# Shaping a nanobody against a YopX domain protein

The target is a YopX protein domain-containing protein from Bacteroidota, possibly a single domain of it: MSIDLTGKRVLRLTLSKKPFEVMVTGEKDFEHRKKGKWIESRLFDKKGNKRDYDLVLFFNGYGNDKPYFIVEYKGFEVYDKCVSLMSFYNGLTVDARIGDYIIQLGKILEIGNYDNRKHTSL

The starting binder is a 126-residue nanobody: EVQLLESGGGEVQPGGSLRLSCAASGFTISDYLMSWYRQAPGKQREWVSTITQEGYTPYAESVKGRFTISRDNAKNTLYLQMSSLRAEDTAVYYCAAKHYGERKPLARYGVNGKYWGQGTLVTVKP

This is the structural model for those sequences.
Amino acid sequence: MSIDLTGKRVLRLTLSKKPFEVMVTGEKDFEHRKKGKWIESRLFDKKGNKRDYDLVLFFNGYGNDKPYFIVEYKGFEVYDKCVSLMSFYNGLTVDARIGDYIIQLGKILEIGNYDNRKHTSL
Amino acid sequence: EVQLLESGGGEVQPGGSLRLSCAASGFTISDYLMSWYRQAPGKQREWVSTITQEGYTPYAESVKGRFTISRDNAKNTLYLQMSSLRAEDTAVYYCAAKHYGERKPLARYGVNGKYWGQGTLVTVKP
């Protein structure tokens, strides 16, 4: 990991293969999470206020040398529409329901341990 | 204002090579996430490759090792160098630009903040 995370507020999340594939390309620029105690502890403080983050660090799975990417955090919203099924090219579907969390993402800052190359100017 | 113009498509024999170009105007490509997509007849549009603002270049598994995405900031142009072409690479290839400066309510994936070119046809003869 080449980016310096010192002093940054980082939300750390794990993705399975299909979400990782469409998110690391920028095709899917949000993360959907169902209501639950774990995700709520990451999104809200003990007083119920929204936590702030600078970055999100996504890992593809667990263990050493797993693929990852780092993106700007753009906040989250609580999904407030009727049931919506979203589909992506790799077969991923997202079934968003009222009360689910939608974490919004910005610029991809780094991709690591993933079959890619950083383009270098001459 | 914003325009993307693809060129370089054509007919080629299996195993051949082509270089696609995407000339951008109205914005600076190094500030954007730039991508190539393709759509074969009767199929959904699929992602091919991306070059991020920081210069990372992920590829779809089906093209890895055969295609190379690059950009020339001085010419404001995105490229796709294609080699070892196969019949399944036959498609209309699209250039796309995405800016991450704007937050949206639950985004419509694939269309939120993207600009598209008109496409260039690549035909790999059997």

Numbering runs sequentially along each chain, with no antibody scheme, and residues belong to the binder unless marked as the target's. Every structure and binding change here is a computational prediction, not an observation.

At the site, target T25, G26 and E27 meet L33, Y37, W47 and T50. The binder's second loop, CDR2, lies along target K107 to Y114. Its long third loop, CDR3, pairs lysines with target E27 and D29 and reaches the strands carrying target E77, Y79 and I102. Each variant is built on the best design so far, called the template.

## CDR3 and the target's strands

The predicted binding call for Y109I is a gain. The tyrosine has no lasting contact, whereas isoleucine rests against target F30 and I102, suggesting that a compact, nonpolar side chain fits this hydrophobic patch better. Salt bridges also form from R103 to target E77 and from K104 to target D29, though Y100 loses a hydrogen bond. Y109I enters the template.

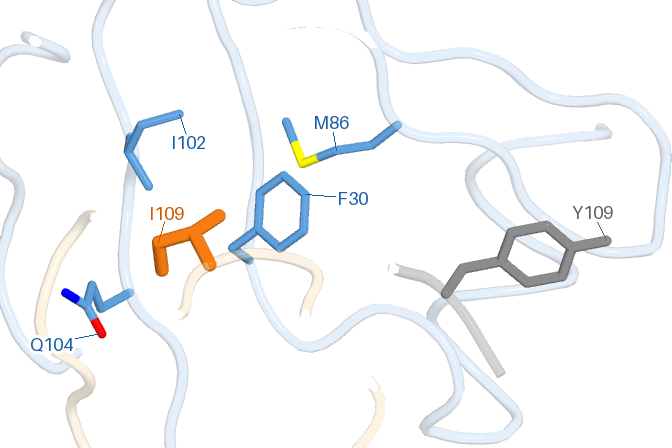
Y109I near target F30, M86 and I102, with the old binder laid onto the new pose, the old side chain gray, the new one orange and target residues blue. Each close-up shows one of several predicted models, with close polar atoms joined by dashes; the text goes by what most predictions agree on, which may be fewer bonds.

G101K is predicted to weaken binding sharply. The glycine only grazes target K74 and L105 to K107, and the lysine variant cannot be placed reliably. There may be too little room for a long side chain, or the loop may need glycine's flexibility.

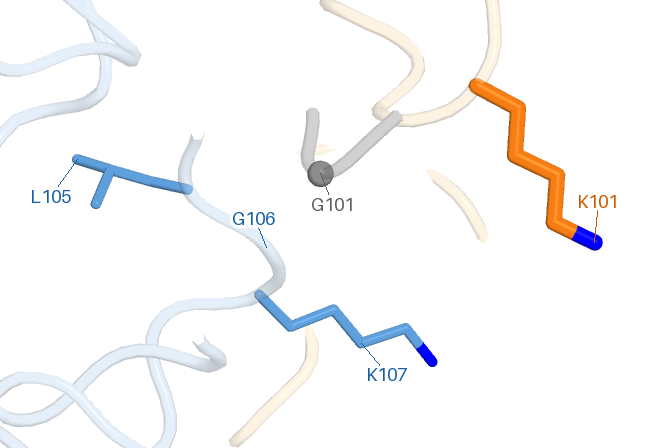
G101K laid onto the template's pose, beside target L105, G106 and K107.

Taken together, Y59E, Y100W and R103F underperform the template by a wide computed margin. In the template, Y59 brushes target D115, Y100 nestles among target G26, D29 and G106 to I108, and R103 pairs with target E77. The variant has no trustworthy pose. Extra bulk at 100, a lost charge at 103 and an acid near target D115 are all plausible causes.

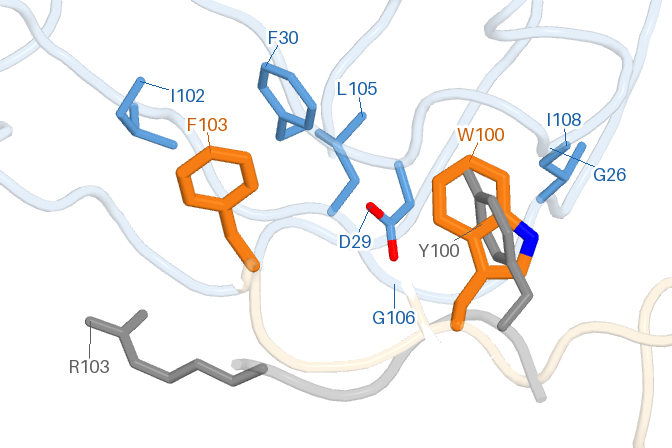
Y100W and R103F with target G26, D29, F30 and I108.

## CDR2 and the target's C-terminal stretch

The binder bearing T57N is expected to stick far less well than the template. Threonine hydrogen-bonds to the backbone of target R117, including a bond from its own backbone, while asparagine merely leans on that residue. Threonine's branched side chain favors an extended chain, which may keep the two backbones aligned.

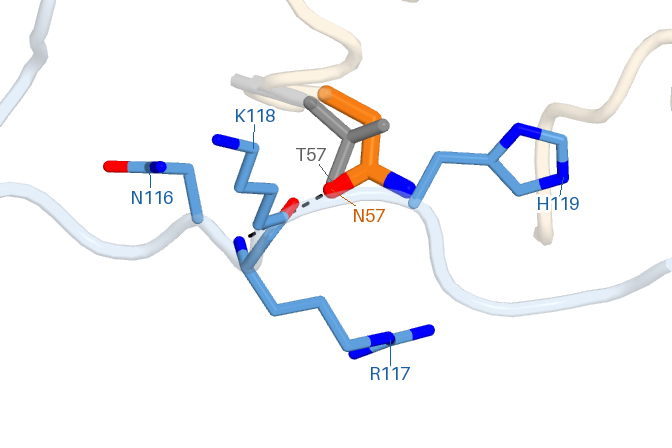
T57N beside target N116 to H119.

For G55Q, the computed call is much worse. Glycine's backbone hydrogen bond to target H119 disappears, glutamine finds no stable partner, and the binder shifts. Y56 leaves target E110 while gaining target N116, and Y100 leaves target G26 and D29. The cost seems to spread well beyond the changed residue.

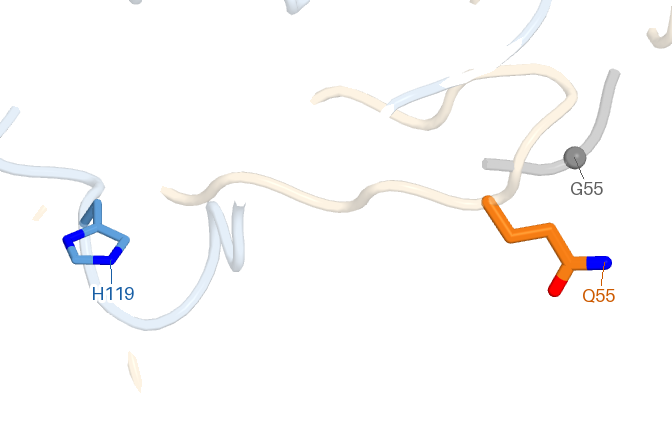
G55Q beside target H119.

The modelled binding call for P58V is a gain. Proline touches target I111, Y114 and N116; valine keeps target Y114 and reaches target T25, while K64 gains a salt bridge to target D115. A small hydrophobic side chain without proline's rigid ring may let this segment settle more comfortably. V58 is carried forward.

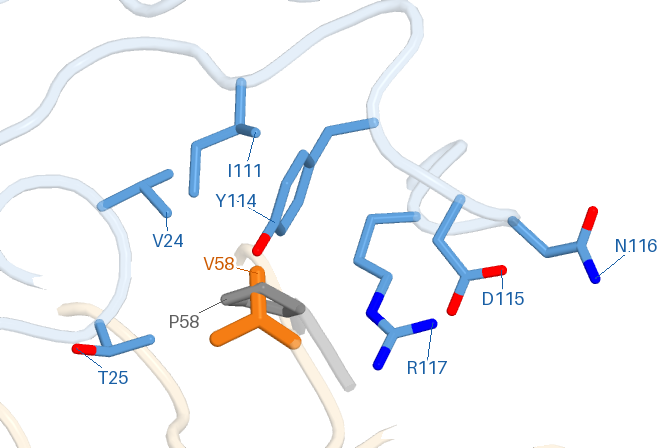
P58V among target V24, T25, I111 and Y114.

## Around target T25 and E27

K114F improves predicted binding and joins the template. It trades a salt bridge with target E27 for an aromatic ring lying against the same residue. Exposed salt bridges often contribute little because water competes for both charges, so covering this surface may be worth more than pairing its charge.

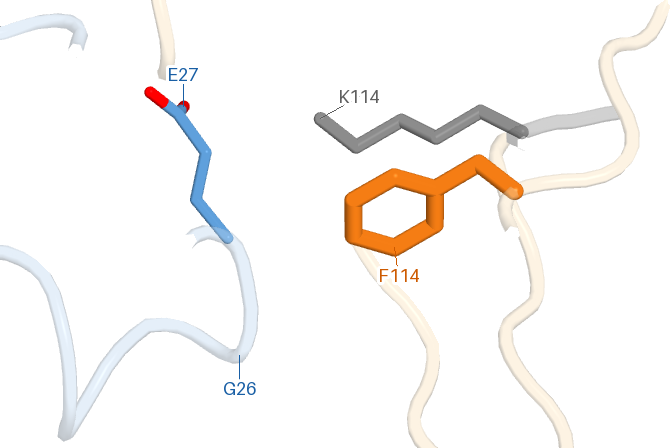
K114F beside target G26 and E27.

As a set, S35E, T50S and V58I fall far below the template in the prediction. Beforehand, S35 skims target T25, T50 both touches it and hydrogen-bonds to its backbone, and V58 meets target V24 and Y114. No dependable pose emerges afterward. Glutamate might be hard to accommodate so near the interface, but the other changes could also disturb the fit.

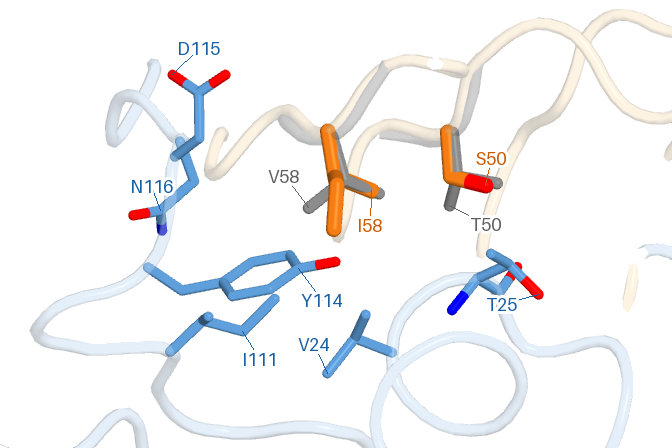
V58I and T50S laid onto the template's pose, near target V24, T25 and Y114.

The binder bearing Y56V, R103K and I109L is predicted to hold less well than the template. Y56 spans target E110, I111 and K118, whereas valine reaches only target I111, and the pose moves. K103 gains a salt bridge to target E77, and the binder's L109 touches target F30, where I109 has no steady contact in this template. Losing the broad tyrosine ring may outweigh those gains, though it is not tested alone.

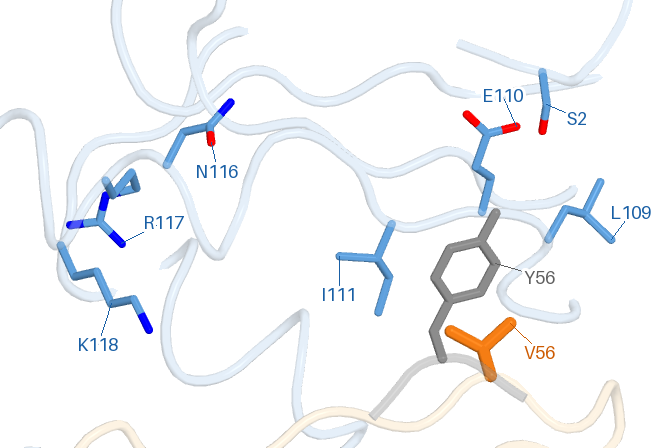
Y56V near target E110, I111 and K118.

For T50Y, I51Y and R103Y, the predicted call is worse. Y50 hydrogen-bonds to target E27 instead of the target T25 backbone, Y51 loses isoleucine's contact with target H119, and Y103 scarcely reaches target Q104. As the binder shifts, Y37 loses its bond to target E27 and W47 leaves target T25. The larger rings may be making new contacts at the expense of better ones.

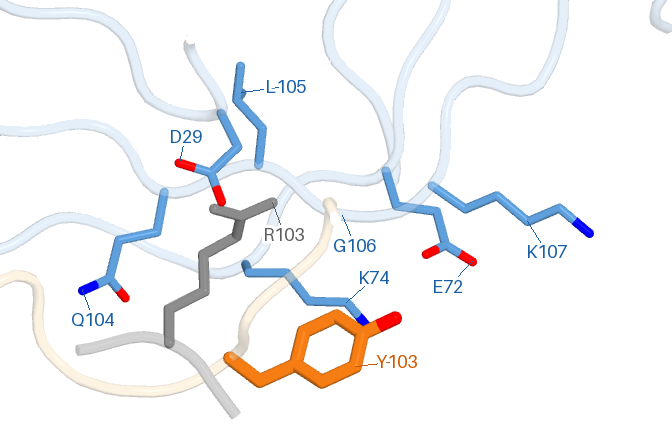
R103Y near target K74, Q104 and L105.

## Along CDR3

The computed binding call for R103K alone is essentially no change, so the template keeps arginine. Both residues lie against target Q104, and lysine adds a salt bridge to target E77 without a clear benefit. This suggests that the earlier loss with Y56V and I109L owes little to the lysine.

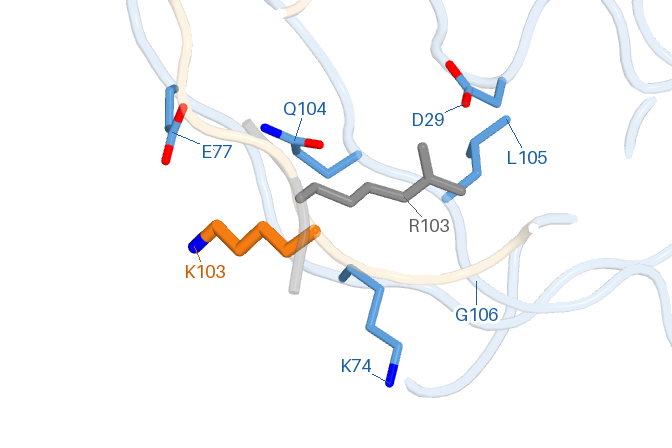
R103K beside target K74, E77 and Q104.

R108E has little effect on predicted binding and is not kept. Neither side chain engages the target steadily in this pose, which probably explains why reversing the charge is tolerated.

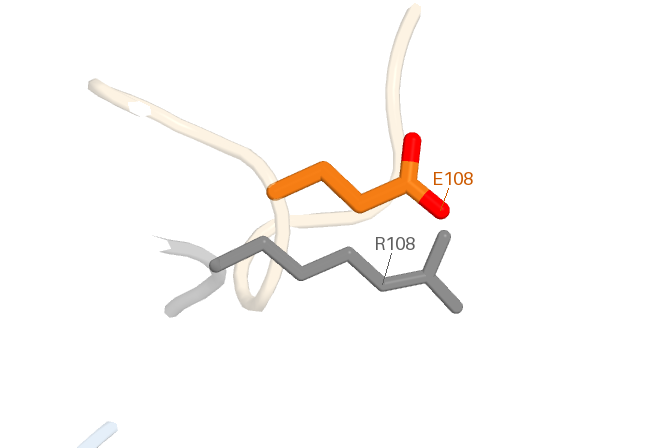
R108E, with no target residue close enough to draw.

N112Y roughly matches the template in the model and is also left behind. Asparagine just brushes target E27, and tyrosine makes no lasting contact, so its extra surface apparently goes unused.

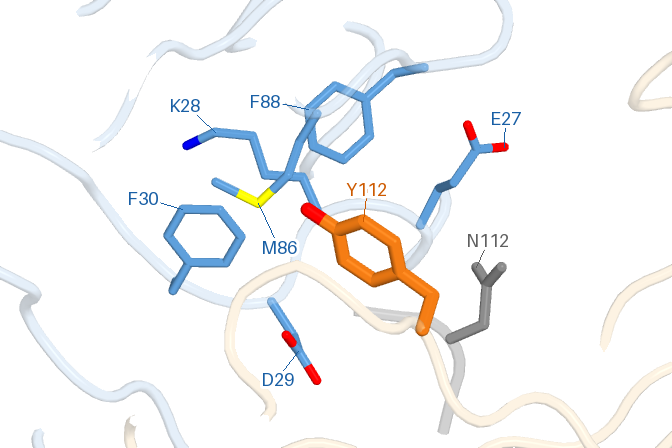
N112Y with target E27, F30, M86 and F88.

## Beside the target's helix

The binder bearing L33N, R103K and F114N is expected to stick less well than the template. N33 replaces leucine's packing against target T25 and G26 with a hydrogen bond to the target T25 backbone, while T50 loses its hold there. N114 gives up target E27, and K103 pairs with target E77. Since R103K alone is neutral, the two swaps from hydrophobic to polar are the likelier cause.

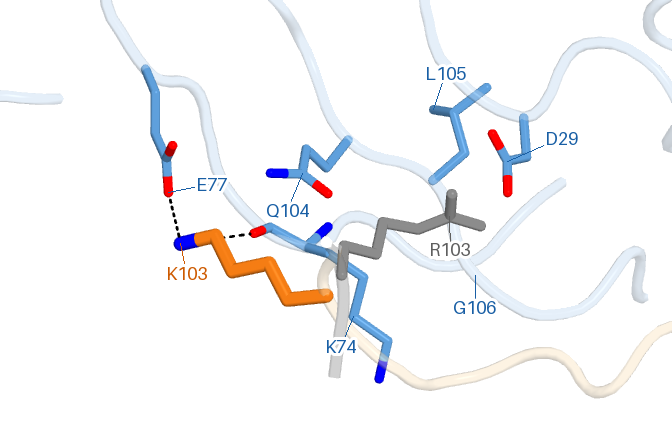
R103K in this combination, near target K74, E77 and Q104.

For V58Y, the modelled call is worse. Tyrosine hydrogen-bonds to the backbone of target V24 and spreads over target T25, I111 and N116, but loses valine's contact with target Y114. The contacts alone do not explain the decline, though a compact residue may fit with less strain.

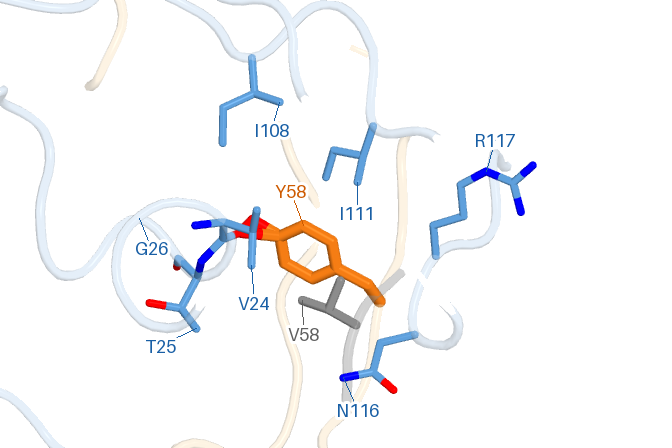
V58Y among target V24, T25, I111 and N116.

## CDR3 and the target's acidic residues

The predicted binding call for G55Y, R103G and K104R together is a gain, and all three enter the template. Where K104 only grazes target Q104, R104 forms salt bridges with target E77 and D80. G103 has no steady contact, and Y55 loses the backbone bond to target H119. The pose shifts, bringing P105 against target Q104 and pairing R108 with target D29.

Glycine may free the loop to present arginine to the acids, but no single change can take the credit. The result also shows that the bond at 55, lost with G55Q too, is dispensable in some settings.

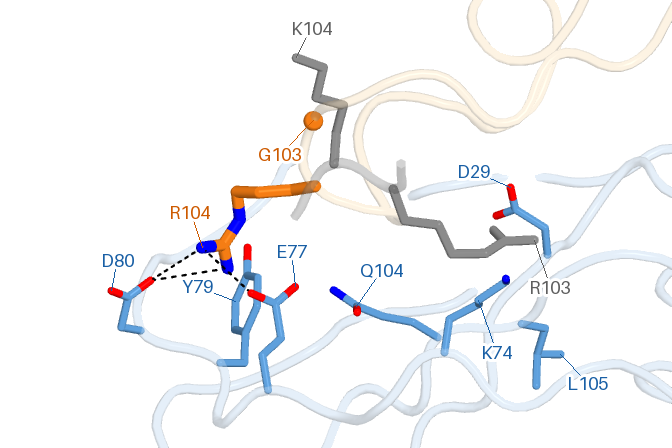
K104R and R103G near target E77, D80 and Q104.

K98R weakens predicted binding, so lysine stays. Both residues pair with target D29 and hydrogen-bond to the backbone of target G26, but arginine no longer packs against that glycine. Its larger head may fit less snugly, though with contacts gained elsewhere, the cause is unclear.

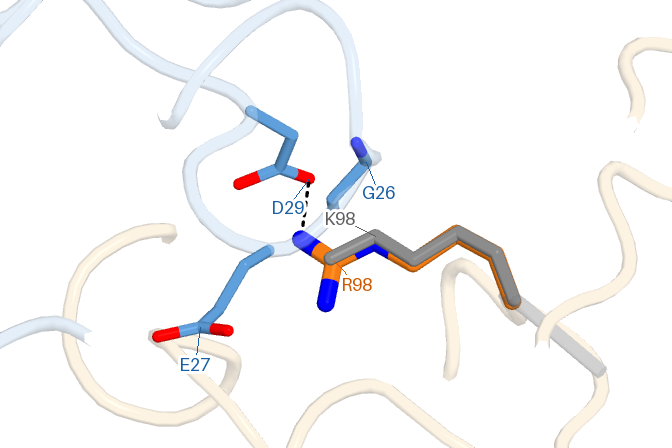
K98R beside target G26, E27 and D29.

## What this target wants

The best design of the series carries G55Y, P58V, R103G, K104R, Y109I and K114F, and is predicted to bind far better than the start.

Its sequence is: EVQLLESGGGEVQPGGSLRLSCAASGFTISDYLMSWYRQAPGKQREWVSTITQEYYTVYAESVKGRFTISRDNAKNTLYLQMSSLRAEDTAVYYCAAKHYGEGRPLARIGVNGFYWGQGTLVTVKP

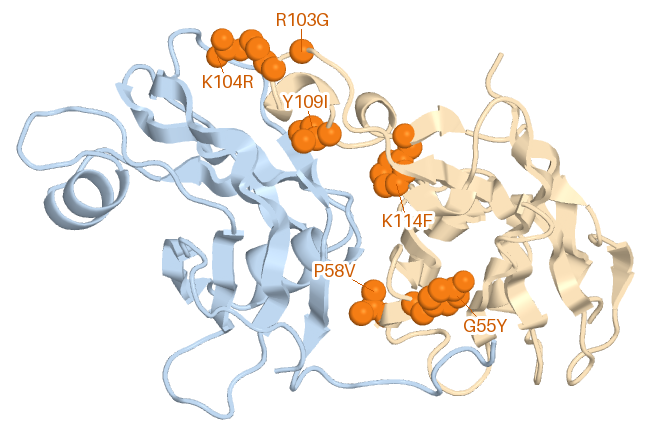
The whole final complex, with the target pale blue, the binder pale orange and side chains that differ from the start as orange spheres.

The predictions favor hydrophobic cover on two patches. Around target V24 to E27, that means L33, W47, a compact V58 and an aromatic F114, supported by hydrogen bonds from Y37 and T50. On the patch formed by target F30, Y79, M86, F88 and I102, it means nonpolar P105, L106 and I109.

They also favor well-placed positive charges: lysine at 98 for target D29, joined in the final pose by R108, and arginine at 104, alongside G103, for target E77 and D80. In CDR2, they favor keeping threonine at 57 and probably the broad ring of Y56.

They argue against lysine at 101, glutamine at 55, asparagine at 57, tyrosine at 58 and arginine at 98. Combined changes cast less certain doubt on extra bulk at 50 and 100 and polar residues at 33 and 114. An added hydrogen bond or salt bridge does not by itself improve predicted binding, so weigh each against the packing it displaces.